Reading a nanobody interface with a VapC family toxin

The target is a type II toxin-antitoxin system VapC family toxin from an Omnitrophica bacterium: MGIFEMNGYLLDTHIRIWYLYGSDRITEQTKTIMESTSSDCWISPISVREIGVLTMKGKITLESDLRDWVERTLSILPLRIAPLNLEISIRSCEIDLATGDPADHIILATAEVLDLHLITADQALLEQKYVKALF

The starting binder is a nanobody of 119 residues: QVQLQESGGGLVQAGGSLRLSCAASGTSISNYIMGWYRQAPGKQREWVAGIAPLGRAGYADFVKGRFTISRDNAKNTVFLQMNSLKPEDTAVYYCNRPGLYLEGEEGPWGKGTQVTVSS

The predicted pose of the binder on its target:
Amino acid sequence: MGIFEMNGYLLDTHIRIWYLYGSDRITEQTKTIMESTSSDCWISPISVREIGVLTMKGKITLESDLRDWVERTLSILPLRIAPLNLEISIRSCEIDLATGDPADHIILATAEVLDLHLITADQALLEQKYVKALF
Amino acid sequence: QVQLQESGGGLVQAGGSLRLSCAASGTSISNYIMGWYRQAPGKQREWVAGIAPLGRAGYADFVKGRFTISRDNAKNTVFLQMNSLKPEDTAVYYCNRPGLYLEGEEGPWGKGTQVTVSS
């Protein structure tokens, strides 16, 4: 593989939510990465599921049903969809991460298996040593 | 808290052009993904186009390159340039956020601006 795909970025769920909400917590670096046509940005299906669960619980509201909302937001800011495969599932159980949140384990394992940098504001994810993490 | 004021609609012949504006007040929209929506009589409101904070844009399939969304963050304003208008584009056009809302929030829908395309 050439240098074209050496450093992609995986977004954690909170980064995705904050960006789509329009939070001022999102840094200019993160906005630039996400909107650049030269950036290689990814999201895990587990993050889409987490957004869906938050919607079902009434913690967030999407302006359309989940399927249409995902399609629309991807048409504005295309992201690659990471696989949720056997290797990532197994690896998520092997990683030693301070948080007990299963989604964080899957996201971290996804970044590691796919050799992606992780964009996150979560301190446990910023401090782990498996992948480069930034905010 | 955000108040949105759509303008620029009107009556236009098929094939004509209109430029819609959405002026925001009350707070900055510079961090928001902003969108244009439309609602024809008897139909559900549908998304037309969206634009990210730094300018990346996306469009519904029915636009087919006829419309262009843009923004001027210094003016807290979003625009929709509509070219090659067809009678089926007749609708009230609204701007709003196509993203997501937190518990207890509602989208700040304005009154919209009427676009009528005569054949």

Numbering runs sequentially along each chain, without an antibody scheme. The site on the target includes helix residues Ile17, Tyr19, Leu20, Tyr21, Lys31, Glu35, Trp69, Arg72 and Ile76, along with loop residues such as Gly22, Lys59 to Glu63, and Leu77. The binder meets it with all three CDR loops and two framework residues, Tyr37 and Trp47. Every structure here, and every gain, loss or tie, is computed rather than measured.

Q: Step 1 makes G107I in the binder's CDR3, where the glycine has no stable contact with the target. How does it compare with the start?

A: It ranks better and becomes the best design so far. Ile107 makes no stable contact either, but binder Tyr32 now reaches target Tyr21, binder Ile33 meets target Ile76, and the backbone of binder Pro98 hydrogen-bonds to target Trp69. The benefit seems indirect, perhaps because replacing a flexible glycine steadies the loop.

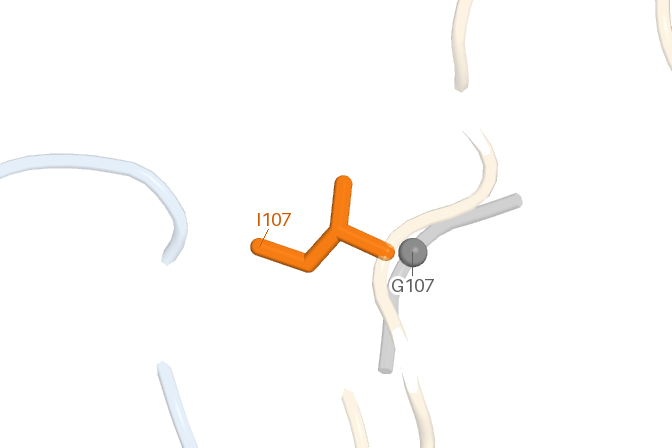
G107I, with no target residue near enough to draw; close-ups show old side chains in gray, new ones in orange and target residues in blue. Dashes in these pictures mark polar contacts in a single prediction; a bond that most other predictions lack is treated as absent in the text.

Q: Step 2 combines G55Y in CDR2 with L102F in CDR3. Gly55 hydrogen-bonds through its backbone to target Glu35, and Leu102 rests against target Tyr21. What do two aromatic rings do?

A: Predicted affinity is about level, and neither edit is kept. Phe102 touches target Ile17 and Ile60 as well as Tyr21, while Tyr55 loses the hydrogen bond and only grazes Glu35. A gain may offset a loss, or both edits may matter little.

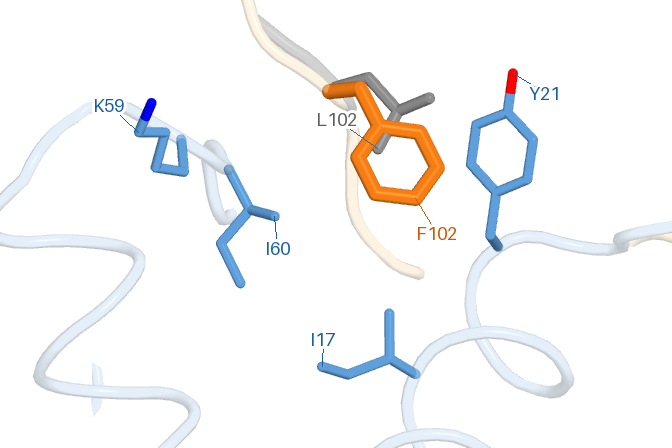
L102F with target Ile17, Tyr21, Lys59 and Ile60.

Q: Step 3 tries P53S in CDR2, where the proline lies against target Tyr19. What follows?

A: The design ranks about the same and is set aside. Ser53 hydrogen-bonds to target Glu35 through both backbone and side chain, but the Tyr19 contact goes. Binder Gly55 also loses its bond to Glu35, and binder Leu54 leaves target Thr32. This looks like an even trade.

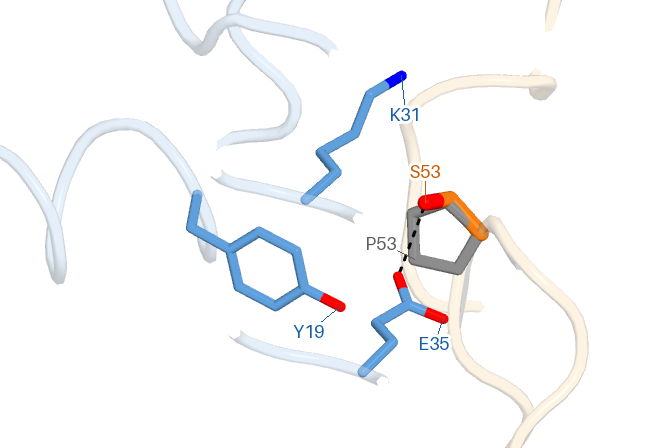
P53S with target Tyr19, Lys31 and Glu35.

Q: Step 4 is I51M, at a CDR2 residue that only brushes target Ile76. Does a longer side chain matter?

A: The ranking holds steady, so Ile51 stays. Methionine makes the same glancing contact, which suggests that this side chain contributes little to the interface.

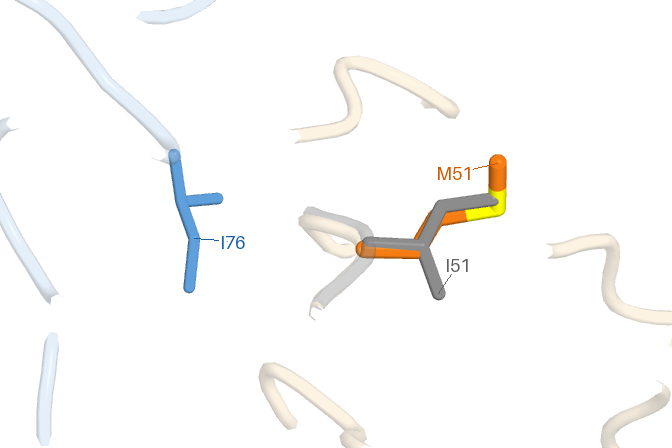
I51M with target Ile76.

Q: Step 5 makes G55S, replacing the CDR2 glycine whose backbone bonds to target Glu35. How does it fare?

A: Predicted affinity is essentially unchanged, and the edit is dropped. Ser55 keeps the backbone bond, which needs no particular side chain, and its hydroxyl finds no target partner.

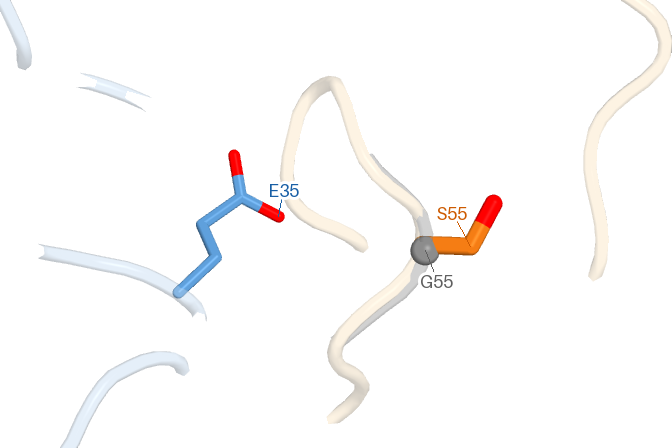
G55S with target Glu35.

Q: Step 6 makes P98V in CDR3. The proline touches target Ile76, and its backbone hydrogen-bonds to target Trp69. What is the result?

A: Predicted affinity rises, and Val98 joins Ile107 in the best design so far. Valine gives up the Trp69 bond but sits against both Arg72 and Ile76. Binder Gly99 gains a backbone bond to target Glu63, binder Arg97 meets target Tyr21, and binder Ala52 meets target Leu77, although binder Leu54 and Leu100 lose target Thr32 and Trp69 respectively. The branched side chain plausibly suits Ile76 and the hydrocarbon stem of Arg72, and removing the proline ring may let the loop settle.

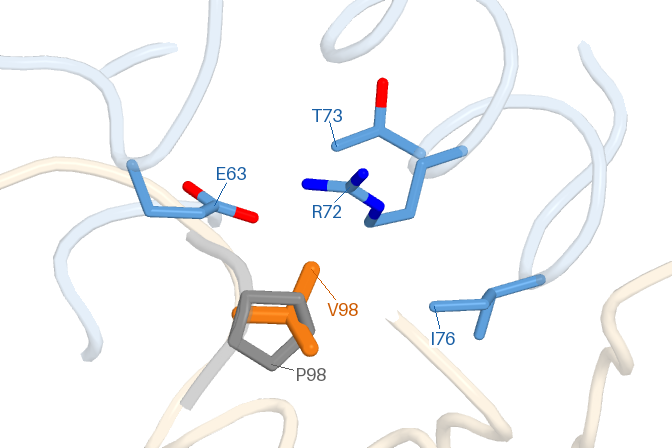
P98V with target Glu63, Arg72, Thr73 and Ile76.

Q: Step 7 tries Y32P in CDR1, where the tyrosine contacts target Tyr21 and Gly22. What happens without its aromatic ring?

A: The two designs are roughly tied, and Tyr32 remains. Pro32 touches only Gly22. Meanwhile binder Asn31 bonds to the Gly22 backbone, and binder Pro53 and Leu54 reach target Lys31 and Thr32 respectively. These additions may compensate, or the ring may contribute little.

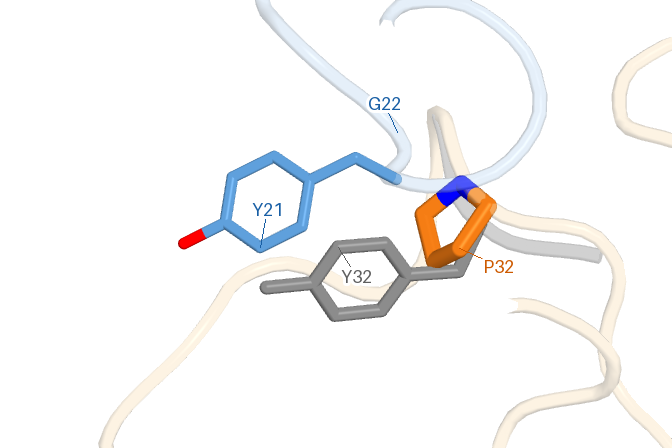
Y32P with target Tyr21 and Gly22.

Q: Step 8 is I33L in CDR1. The isoleucine nestles against target Tyr19 and Ile76. How does its isomer do?

A: There is no clear change in rank, and the edit is not kept. Leu33 retains both contacts and adds target Leu20, while binder Gly99 loses its bond to target Glu63. This hydrophobic patch appears to accept either shape.

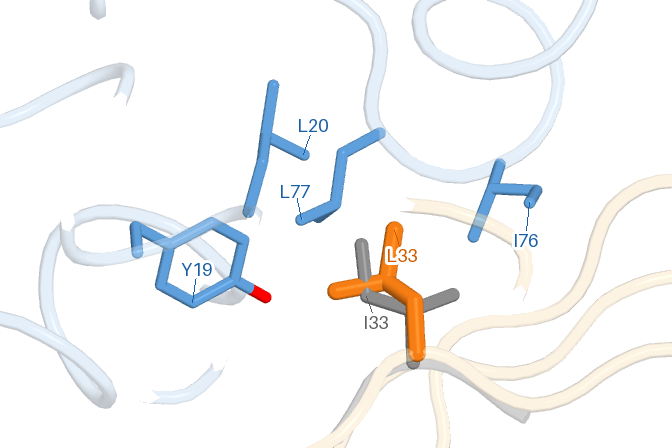
I33L with target Tyr19, Leu20, Ile76 and Leu77.

Q: Step 9 makes E105Y in CDR3. The glutamate lies against target Tyr21 and hydrogen-bonds to it. How does a tyrosine compare?

A: It underperforms in silico, so Glu105 stays. Tyr105 scarcely reaches Tyr21, binder Tyr32 also loses that residue, and binder Glu103 loses its backbone bond and packing with target Lys59. Binder Arg56 and Arg97 gain contacts, evidently without making up the difference. The carboxylate, a good partner for a tyrosine hydroxyl, probably helps anchor this stretch of CDR3.

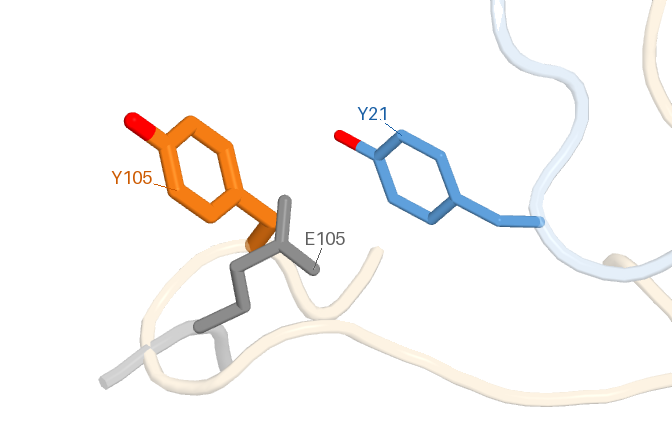
E105Y with target Tyr21.

Q: Step 10 makes L100F in CDR3, where the leucine sits among target Ile17, Leu20 and Tyr21. What does a larger hydrophobic residue bring?

A: The edit is predicted to weaken binding and is discarded. Phe100 keeps all three contacts and adds target Ile60, and binder Leu54 and Arg56 gain contacts too, but binder Gly99 loses its bond to target Glu63. The rigid ring may crowd the pocket and shift the neighboring backbone. More contacts need not mean a better fit.

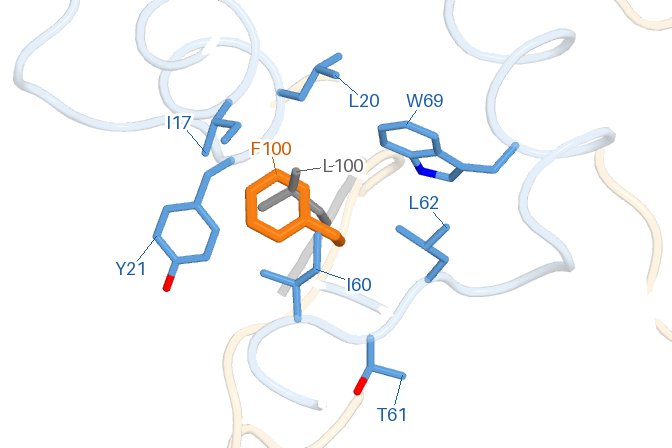
L100F with target Ile17, Leu20, Tyr21, Ile60 and Trp69.

Q: Step 11 pairs P53S in CDR2 with R97K in CDR3. Pro53 touches target Tyr19, while Arg97 rests on target Tyr21 and hydrogen-bonds to its backbone. How does the pair do?

A: It outperforms the best design so far in silico, and both edits are carried forward. Ser53 trades Tyr19 for a backbone bond to target Glu35, and Lys97 keeps only the bond to the Tyr21 backbone. Binder Leu100 gains a backbone-to-backbone bond with target Leu20, and binder Ile107 reaches target Glu63, while binder Tyr32 loses Tyr21 and binder Gly55 its Glu35 bond. The slimmer lysine may let CDR3 seat more closely. P53S was neutral alone, but in an earlier design, and R97K is untested alone, so the credit stays with the pair.

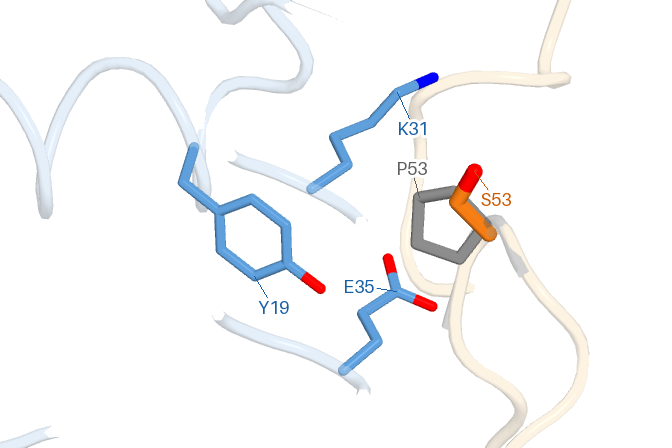
P53S with target Tyr19, Lys31 and Glu35.

Q: Step 12 combines N31S in CDR1 with L100I in CDR3. Asn31 touches target Gly22 and hydrogen-bonds to target Lys31. Leu100 contacts target Ile17, Leu20, Tyr21 and Ile60, with a backbone bond to Leu20. What is the effect?

A: Predicted affinity neither clearly rises nor falls, and both edits are dropped. Ser31 reproduces the asparagine's contacts, and Ile100 exchanges Tyr21 for target Trp69 while keeping the rest. Each replacement seems to preserve the original chemistry.

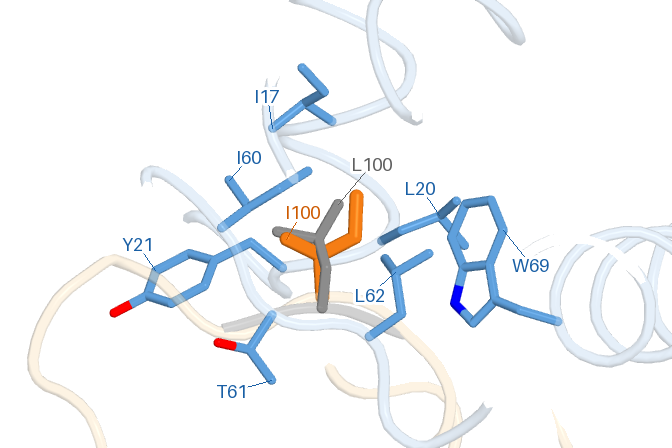
L100I with target Ile17, Leu20, Tyr21, Ile60 and Trp69.

Q: Step 13 tries G58L in CDR2, where the binder's glycine just skims target Ser75 and Ile76. What does adding a side chain do?

A: It ranks about the same and is not adopted. Leu58 settles against both residues, binder Arg56 shifts from target Thr37 toward Ile76 and Pro78, and binder Leu100 regains target Trp69. However, binder Trp47 loses Ile76 and binder Ala52 loses target Leu77. The leucine seems to redistribute packing rather than add to it.

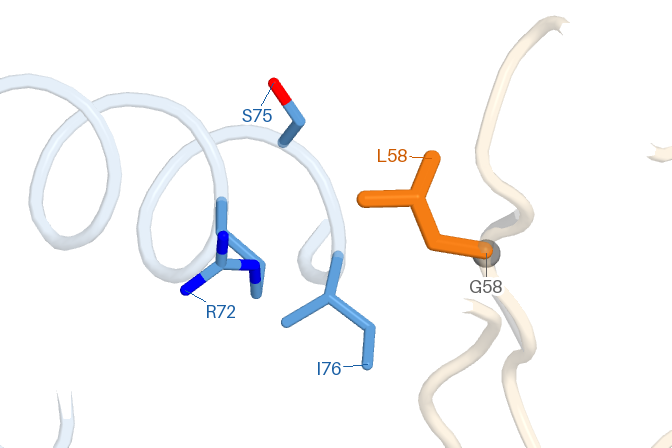
G58L with target Arg72, Ser75 and Ile76.

Q: Step 14 joins I33P in CDR1 with A52S in CDR2. Ile33 contacts target Tyr19 and Ile76, and Ala52 contacts target Glu35 and Leu77. What comes of these edits?

A: Predicted affinity decreases, and neither is kept. Pro33 touches only Tyr19. Ser52 hydrogen-bonds to Glu35 but leaves Leu77, as does binder Arg56. Lost hydrophobic packing on Ile76 and Leu77 is a likely cause, though the two edits' shares cannot be separated.

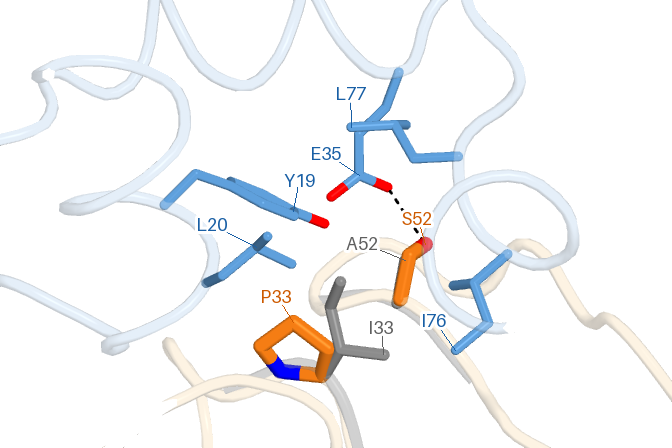
A52S and I33P with target Tyr19, Leu20, Glu35, Ile76 and Leu77.

Q: Step 15 makes L100I alone. The CDR3 leucine touches target Ile17, Leu20, Tyr21 and Ile60 and bonds to the Leu20 backbone. How does it compare?

A: The result is a near tie, so Leu100 stays. Ile100 again swaps Tyr21 for target Trp69 and keeps the backbone bond, while binder Glu105 loses its packing on Tyr21. The pocket apparently tolerates either aliphatic isomer better than phenylalanine.

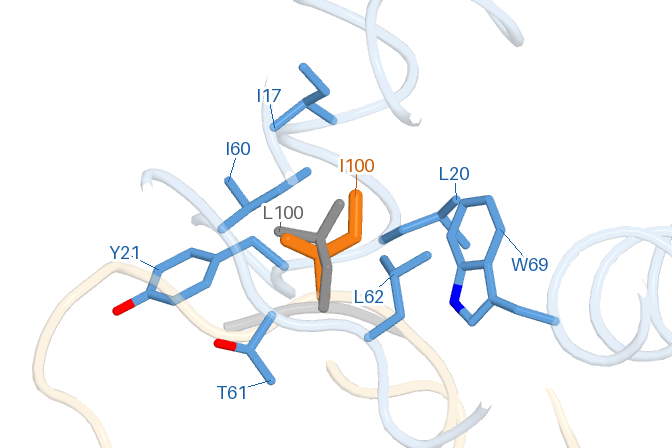
L100I with target Ile17, Leu20, Tyr21, Ile60 and Trp69.

The best design overall comes from step 11 and carries P53S, R97K, P98V and G107I. It ranks far better than the start, and its interface is predicted with confidence.

Its sequence is: QVQLQESGGGLVQAGGSLRLSCAASGTSISNYIMGWYRQAPGKQREWVAGIASLGRAGYADFVKGRFTISRDNAKNTVFLQMNSLKPEDTAVYYCNKVGLYLEGEEIPWGKGTQVTVSS

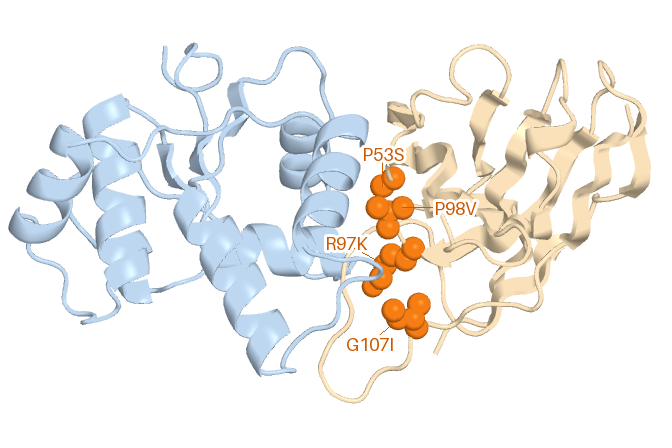
The whole final complex, with the target in pale blue, the binder in pale orange and side chains that differ from the start as orange spheres.

For this target, the predictions favor an interface built around CDR3. Leucine or isoleucine at binder position 100 fills the pocket near target Ile17, Leu20 and Ile60, and valine at 98 covers target Arg72 and Ile76 alongside binder Trp47. Isoleucine is preferred to glycine at 107, and Lys97 is favored together with Ser53. Binder Glu105 bonds to target Tyr21, binder Glu103 forms a salt bridge with target Lys59, and the backbone from 99 to 103 supplies further hydrogen bonds.

Outside CDR3, the predictions favor isoleucine or leucine at binder position 33 and alanine at 52 against target Ile76 and Leu77, with the CDR2 backbone bonded to target Glu35. Binder positions 31, 32, 51, 55, 58 and 102 tolerate the replacements tried. The predictions argue against phenylalanine at 100, tyrosine at 105, and proline at 33 combined with serine at 52.